Reshaping a nanobody against a Bacillales post-transcriptional regulator

The target is a post-transcriptional regulator from Bacillales, or possibly one domain of it: MIEELCISKAKEFRLIGYEYVTGEDIWDCVSEKYKKNGNPALHKVVNDILSLKSTQFMNWMTLSVYKGPPR

The starting binder is a 125-residue nanobody: EVQLQASGGGFVQPGGSLRLSCAASGYDFSLFSMGWFRQAPGKEREFVSAILALFGGRTYYADSVKGRFTISRDNSKNTVYLQMNSLRAEDTATYYCAPVRRGPDGRYVPVFDYWGQGTQVTVSS

Co-folded model of the target and the binder:
């Protein structure tokens, strides 16, 4: 279920012009919310994927471009 | 509380093999991808390999270890493994495991900003 939602969201973003977005990219973006809670409830995870807006995702990608490898 | 216990390191001759294990707890192991990183003295920590939790468990490798190292995971044991073959002196390092996510630049970073102790691998004649 989670994987399928991420794939579906990635397809949505590809339709509006972000042509190389994958389900993996969606998950990596959403999972940042779980830095301090490694056991999120399933309905929270589902909601976080479904409510992700393209502007939020693209802002996340842009800000991450300037980071080097983890220490 | 997240705990990451890497083990299986040791002293080995060039050309030899080791299998590392990382037992994880304190978070939903099946939800997060896992990565291996290594750090030699005086050097920065570098990415070695990752295995996804989702998307069929796709694997990724640093170019320096491709064809020699194999990552795998067992969700029933909350454990990730690194099979290291054809070891070389440059593989000498402390090896760390962590749950990871991938940034848009393609680099893997720890989800929880925690590394644990790691396990030492020493490759020498």
């Amino acid at each position: 279920m989670i994987e399928e939602l991420c794939i579906s969201k990635a397809k949505e973003f590809r339709l509006i012009g972000y042509e190389y977005v994958t389900g993996e990219d969606i998950w990596d973006c959403v999972s940042e919310k779980y830095k301090k809670n490694g056991n999120p409830a399933l309905h929270k995870v589902v909601n976080d994927i479904l409510s992700l807006k393209s502007t939020q995702f693209m802002n996340w990608m842009t800000l991450s471009v300037y980071k080097g490898p983890p220490r | 509380e997240v705990q990451l216990q890497a083990s299986g390191g040791g002293f080995v001759q060039p050309g030899g093999s080791l299998r590392l294990s990382c037992a994880a707890s304190g978070y939903d192991f099946s939800l997060f991808s896992m990565g291996w990183f290594r750090q030699a003295p005086g050097k920065e920590r570098e990415f070695v390999s990752a295995i996804l939790a989702l998307f069929g468990g796709r694997t990724y490798y640093a170019d320096s270890v491709k064809g020699r190292f194999t990552i795998s995971r067992d969700n029933s044991k909350n454990t990730v493994y690194l099979q290291m073959n054809s070891l070389r002196a440059e593989d000498t390092a402390t090896y760390y495991c962590a749950p990871v996510r991938r940034g848009p630049d393609g680099r893997y970073v720890p989800v929880f900003d925690y590394w644990g102790q790691g396990t030492q691998v020493t490759v020498s004649s």

The site is built from helices and their adjoining loops. The target's Trp27 lies between the acidic Glu24 and Asp28, and the chain runs on through Glu32 to a loop carrying Lys35, Gly38, Asn39 and Pro40. The binder's CDR1 meets that loop, CDR2 covers the area around Glu24 and Trp27, and CDR3 reaches from the acidic stretch to the target's Trp60 and Met61.

All structures and binding outcomes here are computed, not measured. Numbering is sequential along each chain and follows no antibody scheme. Each candidate is made from the running best, initially the starting design, and its changes are kept only if it improves on that design.

As long as P104Q+V111G is included, the binder is predicted to underperform the starting design. Pro104 in CDR3 rests against the target's Trp60, Met61 and Ser64, whereas glutamine only grazes Met61 and Thr62. Position 111 makes little contact either way. The binder also shifts, and CDR1 loses its hydrogen bonds to the target's Gly38 and Asn39. A compact ring may suit the tryptophan and methionine better than an amide does, though the new glycine could also loosen CDR3.

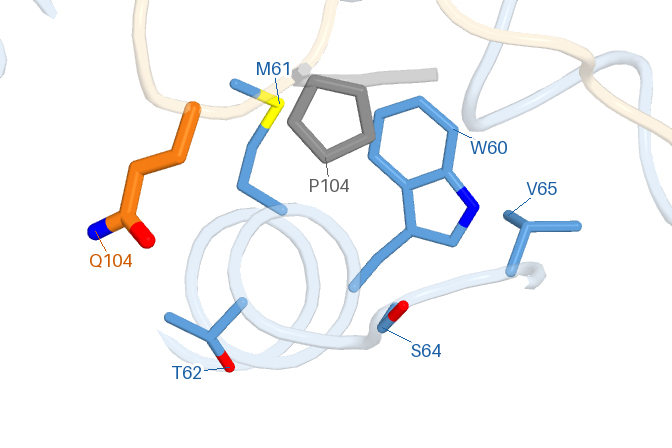
P104Q beside the target's Trp60, Met61, Thr62 and Ser64, with the old side chain gray, the new one orange and target residues blue. In every panel, a dashed line is a polar contact in that particular model; some don't hold up in repeat predictions, and the text doesn't count them.

The predicted outcome of D28T+L54F is a gain in binding. In CDR1, Thr28 keeps the backbone hydrogen bonds to the target's Gly38 and Asn39 and adds side-chain bonds to both. In CDR2, Leu54 touched only the target's Trp27, while the larger phenylalanine also reaches Ile2 and Glu3. The binder's Leu31 comes away from Trp27, apparently an affordable loss. Either the hydroxyl or the ring could account for the gain, and both changes are carried forward.

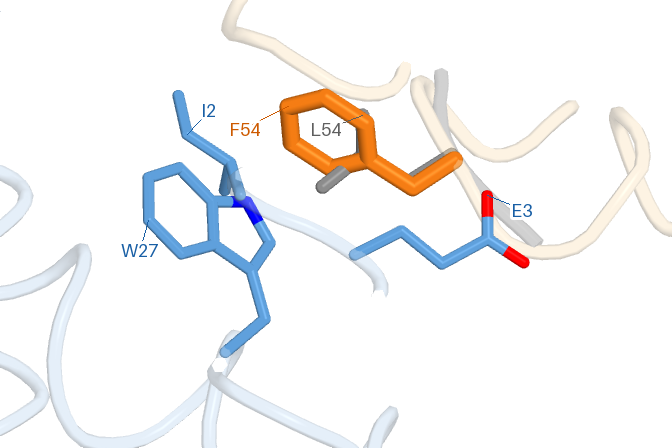
L54F with the target's Ile2, Glu3 and Trp27.

L31W+L52R+V111L in the binder is expected to raise affinity. Where Leu31 in CDR1 leaned on the target's Pro40, tryptophan spreads across a hydrophobic patch that also includes Ile2, Leu42 and Val45. Arg52 in CDR2 preserves leucine's contact with the target's Glu24 and adds salt bridges to Glu24 and Asp28. Leu111 only brushes the surface. Greater burial and complementary charge are both plausible causes, and all three changes enter the running best.

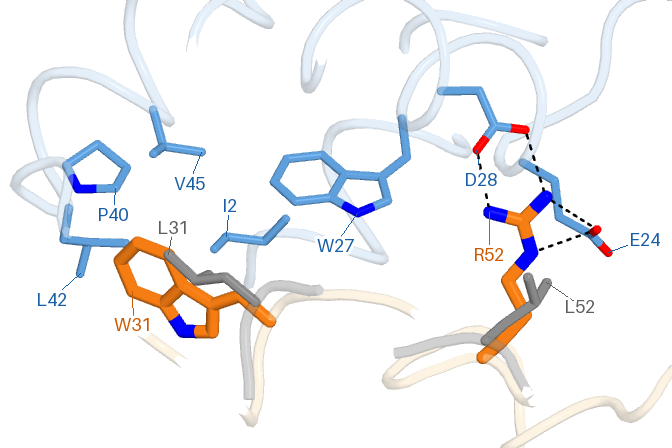
L31W and L52R with the target's Ile2, Glu24, Asp28, Pro40, Leu42 and Val45.

The R52A+P104L variant's engagement with the target is predicted to fade sharply. Alanine has neither the reach nor the charge of Arg52, so the salt bridges to the target's Glu24 and Asp28 disappear. Leu104 touches the target's Asp25 and Met61 but gives up Trp60 and Ser64. Removing a positive partner from an acidic surface probably hurts, although its cost cannot be separated from that of losing the proline.

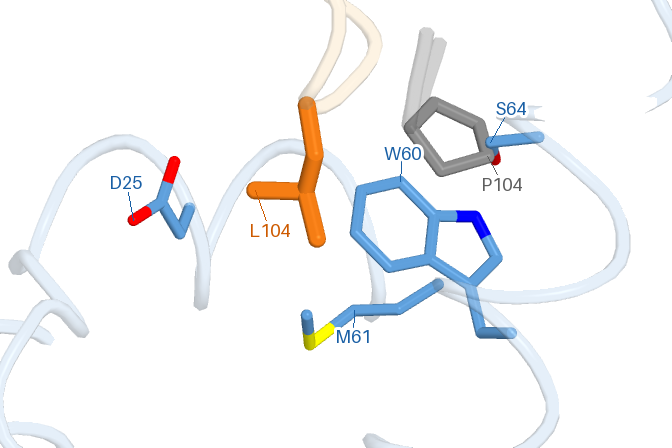
P104L with the target's Asp25, Trp60, Met61 and Ser64.

The Y27K+F54D+D105G variant is expected to lose a great deal of affinity. Asp54 hydrogen bonds to the target's Trp27, but it abandons Ile2 and Glu3 and brings a negative charge close to the target's Asp28. Lys27 drops the tyrosine's contact with the target's Gly38, and Gly105 loses a marginal one with Ser64. The binder moves, breaking the bonds from its Thr28 to Gly38. Repulsion and lost packing may well compound each other here.

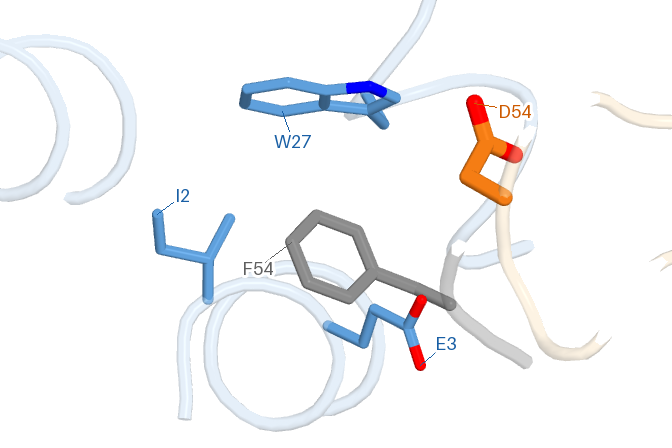
F54D with the target's Ile2, Glu3 and Trp27.

With R102Y+G103Y in CDR3, the binder is predicted to fall short of the running best. Arg102 forms salt bridges with the target's Glu24, Asp25 and Asp28, while tyrosine merely skims Asp28 and Trp60. The binder's framework Tyr60 also loses its hydrogen bond to Glu24. Tyr103 finds the target's Ser64 and Pro69, which glycine did not reach, but that packing does not seem to repay the lost polar contacts.

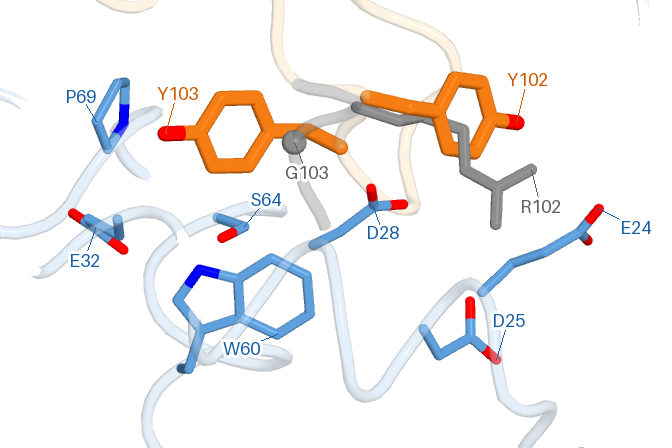
R102Y and G103Y with the target's Glu24, Asp25, Asp28, Trp60, Ser64 and Pro69.

The computed outcome of T28S+F112T is a loss of binding. Serine retains a hydroxyl and most of Thr28's bonding, though not the backbone bond to the target's Asn39. In CDR3, Phe112 lay against the target's Lys35 and Gly38, and the smaller threonine hardly reaches Lys35. Backbone bonds from the binder's Gly26 and Arg102 go too, so the result may be the sum of several small losses.

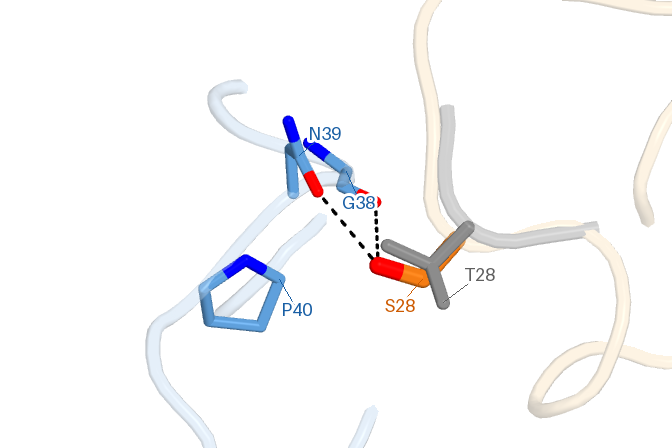
T28S with the target's Gly38, Asn39 and Pro40.

F32A+R101N is expected to lower affinity substantially. Phe32 in CDR1 sits against the target's Trp27, Ser31 and Tyr34, and alanine holds none of them. Asn101 in CDR3 hydrogen bonds to the target's Ser31, but forfeits arginine's salt bridge with Glu32. The neighbouring binder residues Trp31 and Arg102 lose backbone bonds as well, which suggests that the original side chains help seat their loops.

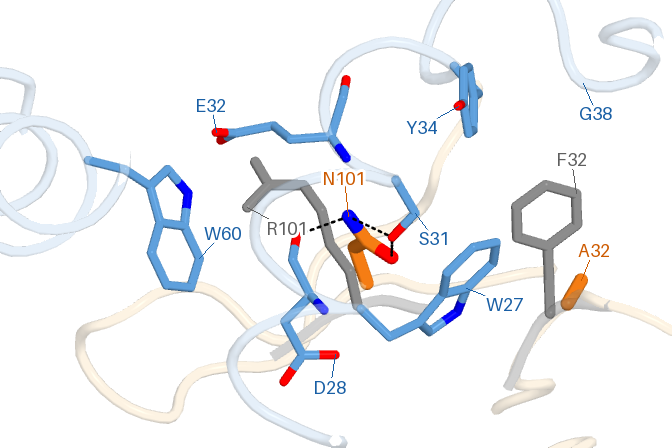
F32A and R101N with the target's Trp27, Ser31, Glu32 and Tyr34.

The F55Y+D105S variant's engagement is predicted to weaken. Phe55 in CDR2 nestles among the target's Glu3, Cys6, Gly23, Glu24 and Trp27. Tyrosine gains Ile7 and hydrogen bonds to the backbone of Gly23 and Glu24, but leaves Cys6 and Trp27. Ser105 loses only a glancing contact with the target's Ser64. One reading is that accommodating the hydroxyl costs more in ring packing than the new bonds return.

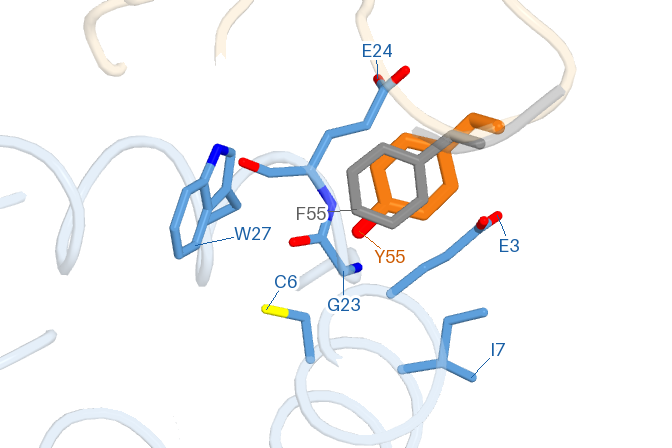
F55Y with the target's Glu3, Cys6, Ile7, Gly23, Glu24 and Trp27.

The G26L+R102Y variant is computed to lose affinity by a wide margin. Tyr102 this time lies against the target's Asp28 and Pro70 and bonds to the backbone of Gly68, but the arginine's salt bridges are again gone. In CDR1, Leu26 loses glycine's backbone bond to the target's Asn39. The binder's Tyr27 finds new bonds nearby, while Thr28 loses its backbone bonds to Gly38 and Asn39. This disturbance of CDR1 may explain why the candidate fares worse than the earlier one containing R102Y.

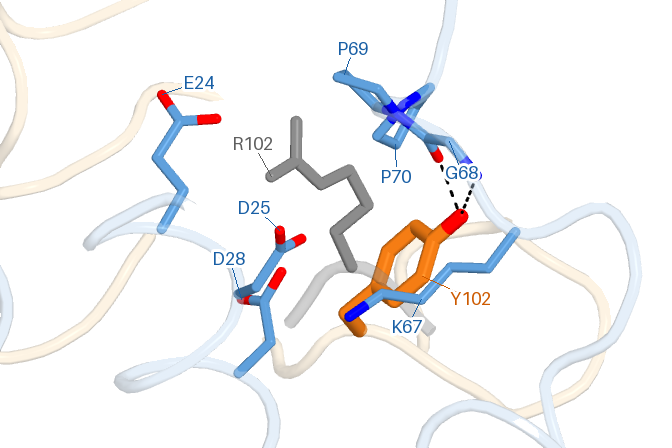
R102Y with the target's Glu24, Asp25, Asp28, Gly68 and Pro70.

As long as it carries W31F+P104E, the binder is expected to trail the running best. Phe31 keeps most of tryptophan's hydrophobic patch but no longer reaches the target's Leu42. Glu104 leaves the target's Trp60 and Met61 and makes only faint contact around Ser64. A carboxylate is probably a poor substitute for proline on that surface, and the smaller ring at 31 may add to the cost.

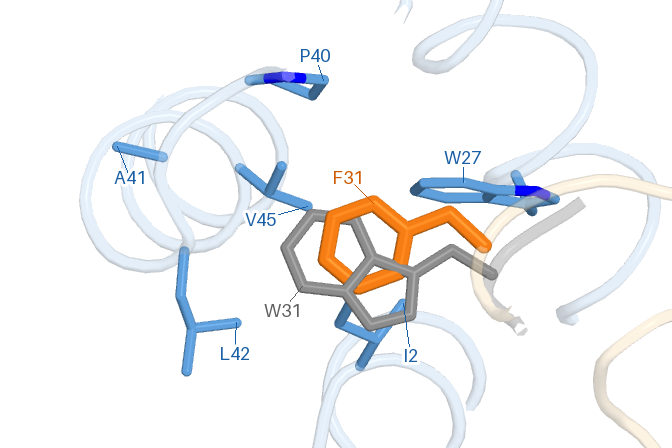
W31F with the target's Ile2, Trp27, Pro40, Leu42 and Val45.

The modelled outcome of G103L+Y108W is a gain in binding. The contacts do not explain it. Leu103 trades glycine's slight contact with the target's Trp60 for an equally slight one with Tyr66, and neither aromatic residue at 108 has a lasting partner on the target. The binder's Arg52 and Tyr60 even lose their polar links to the target's Glu24. An effect on the shape of CDR3 is possible but speculative. Both changes join the running best.

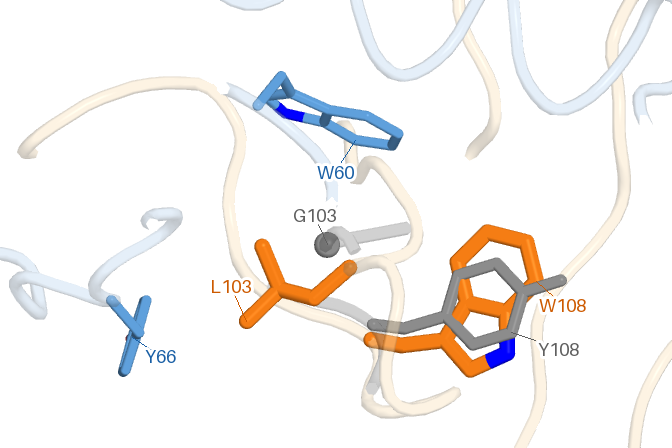
G103L and Y108W with the target's Trp60 and Tyr66.

F55N+F112Q in the binder is expected to reduce affinity. Asn55 hydrogen bonds to the target's Glu24 but surrenders the ring's packing against Glu3, Cys6, Gly23 and Trp27. Gln112 stays on the target's Lys35 and bonds to its backbone, while losing Gly38. Amides can bond just as readily to water, so their new interactions probably return less than burying the rings did.

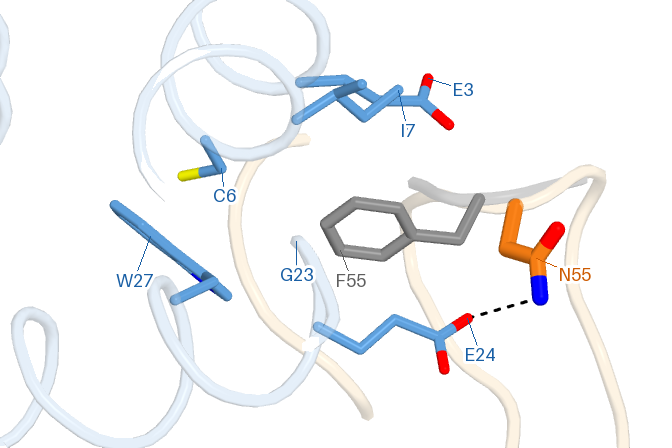
F55N with the target's Glu3, Cys6, Gly23, Glu24 and Trp27.

The T28Q+F54E+P104W variant's engagement is predicted to fall steeply. It cannot be placed reliably on the target, so its new contacts are unknown. The changes alter the binder's hydrogen-bonding Thr28, its Phe54 against the target's Ile2, Glu3 and Trp27, and its Pro104 against Trp60 and Met61. Disturbing every CDR at once, while adding an acid near an acidic surface, is a plausible cause.

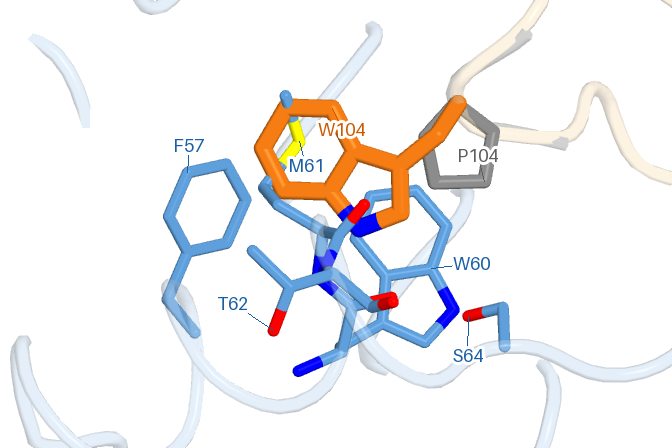
P104W, laid onto the earlier design's pose, with the target's Phe57, Trp60, Met61 and Ser64.

The Y27L+F55P+R102G variant is expected to lose much of its affinity. Leu27 still touches the target's Gly38, and Gly102 keeps the backbone bond to Asp28, which is Arg102's only steady contact in this running best. The conspicuous difference is Pro55, which retains just the target's Glu24 from phenylalanine's broad footprint. The backbone bond to Glu3 also goes, perhaps because proline has no amide hydrogen to donate. Added flexibility at 102 could contribute too.

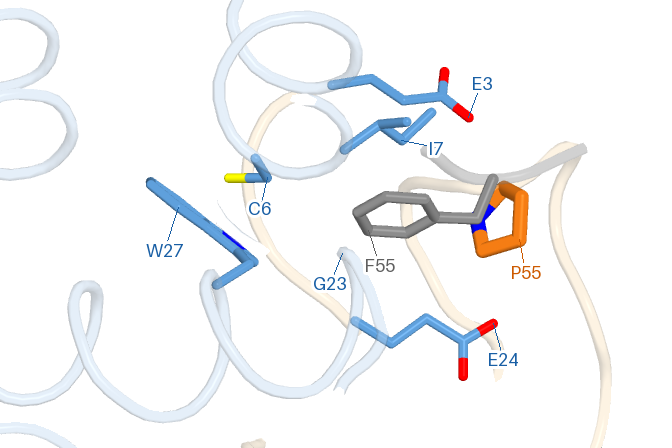
F55P with the target's Glu3, Cys6, Gly23, Glu24 and Trp27.

With R101K+L111R included, the binder is predicted to underperform the running best. Lys101 preserves the salt bridge to the target's Glu32 but not arginine's packing against it. Arg111 exchanges leucine's contact with the target's Lys35 for hydrogen bonds to Ser31, from which the binder's Phe32 withdraws. Charge alone may be insufficient at 101, or the long side chain at 111 may crowd Phe32.

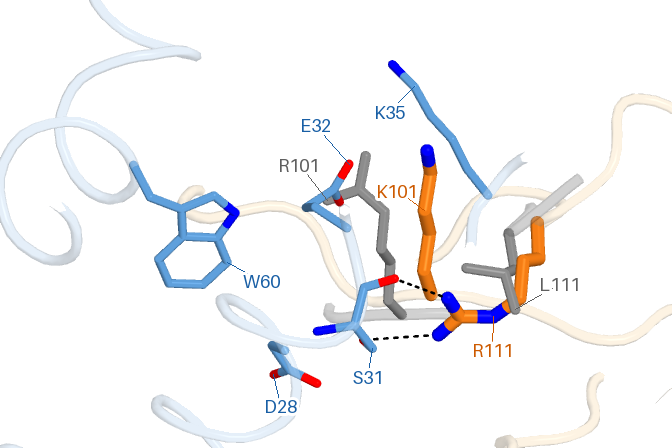
R101K and L111R with the target's Ser31, Glu32 and Lys35.

The predicted outcome of F32L+R52Y is a large loss of binding. Leu32 lets go of the target's Trp27, Ser31 and Tyr34 and scarcely meets Gly38. Tyr52 lies along the target's Glu24, Trp27 and Asp28, with a hydrogen bond replacing the salt bridge to Asp28. The binder's Arg102 regains salt bridges, but CDR1 loses bonds to the target's Gly38 and Asn39. Both the flat ring at 32 and the charge at 52 may be hard to replace.

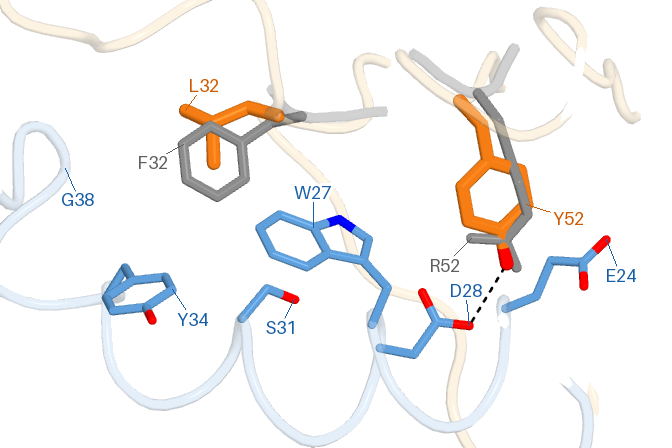
F32L and R52Y with the target's Glu24, Trp27, Asp28, Ser31 and Tyr34.

The best design overall carries D28T+L31W+L52R+L54F+G103L+Y108W+V111L. It is predicted to bind far better than the start, and its interface is modelled with confidence. Its sequence is: EVQLQASGGGFVQPGGSLRLSCAASGYTFSWFSMGWFRQAPGKEREFVSAIRAFFGGRTYYADSVKGRFTISRDNSKNTVYLQMNSLRAEDTATYYCAPVRRLPDGRWVPLFDYWGQGTQVTVSS

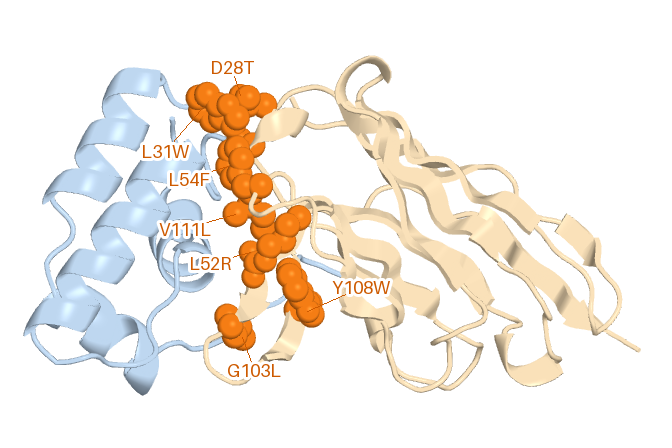
The whole final complex, with the target pale blue, the binder pale orange and side chains that differ from the start as orange spheres.

Because every candidate combines changes, the preferences at individual positions remain inferences. In CDR1, the predictions favor Gly26 and Thr28 for hydrogen bonding to the target's Gly38 and Asn39 loop, a broad tryptophan at 31 over Ile2, Pro40, Leu42 and Val45, and phenylalanine at 32 against Trp27 and Tyr34. In CDR2, they favor nonpolar aromatic rings at 54 and 55, between the target's N-terminal helix and Trp27.

Facing the target's acidic stretch from Glu24 to Glu32, they favor binder arginines at 52, 101 and 102, although Arg102 keeps only a backbone bond in the final model. Elsewhere in CDR3, they favor a compact proline at 104 against the target's Trp60 and Met61, and hydrophobic residues at 111 and 112 along Lys35. The binder's Leu103 and Trp108 are favored as a pair, for no clear structural reason.

The predictions argue against acids at binder positions 54 and 104, against shrinking the interface aromatics or removing the arginines, and against changes that pull CDR1 off the target's loop. Above all, they favor keeping well-seated rings and salt bridges over exchanging them for new hydrogen bonds.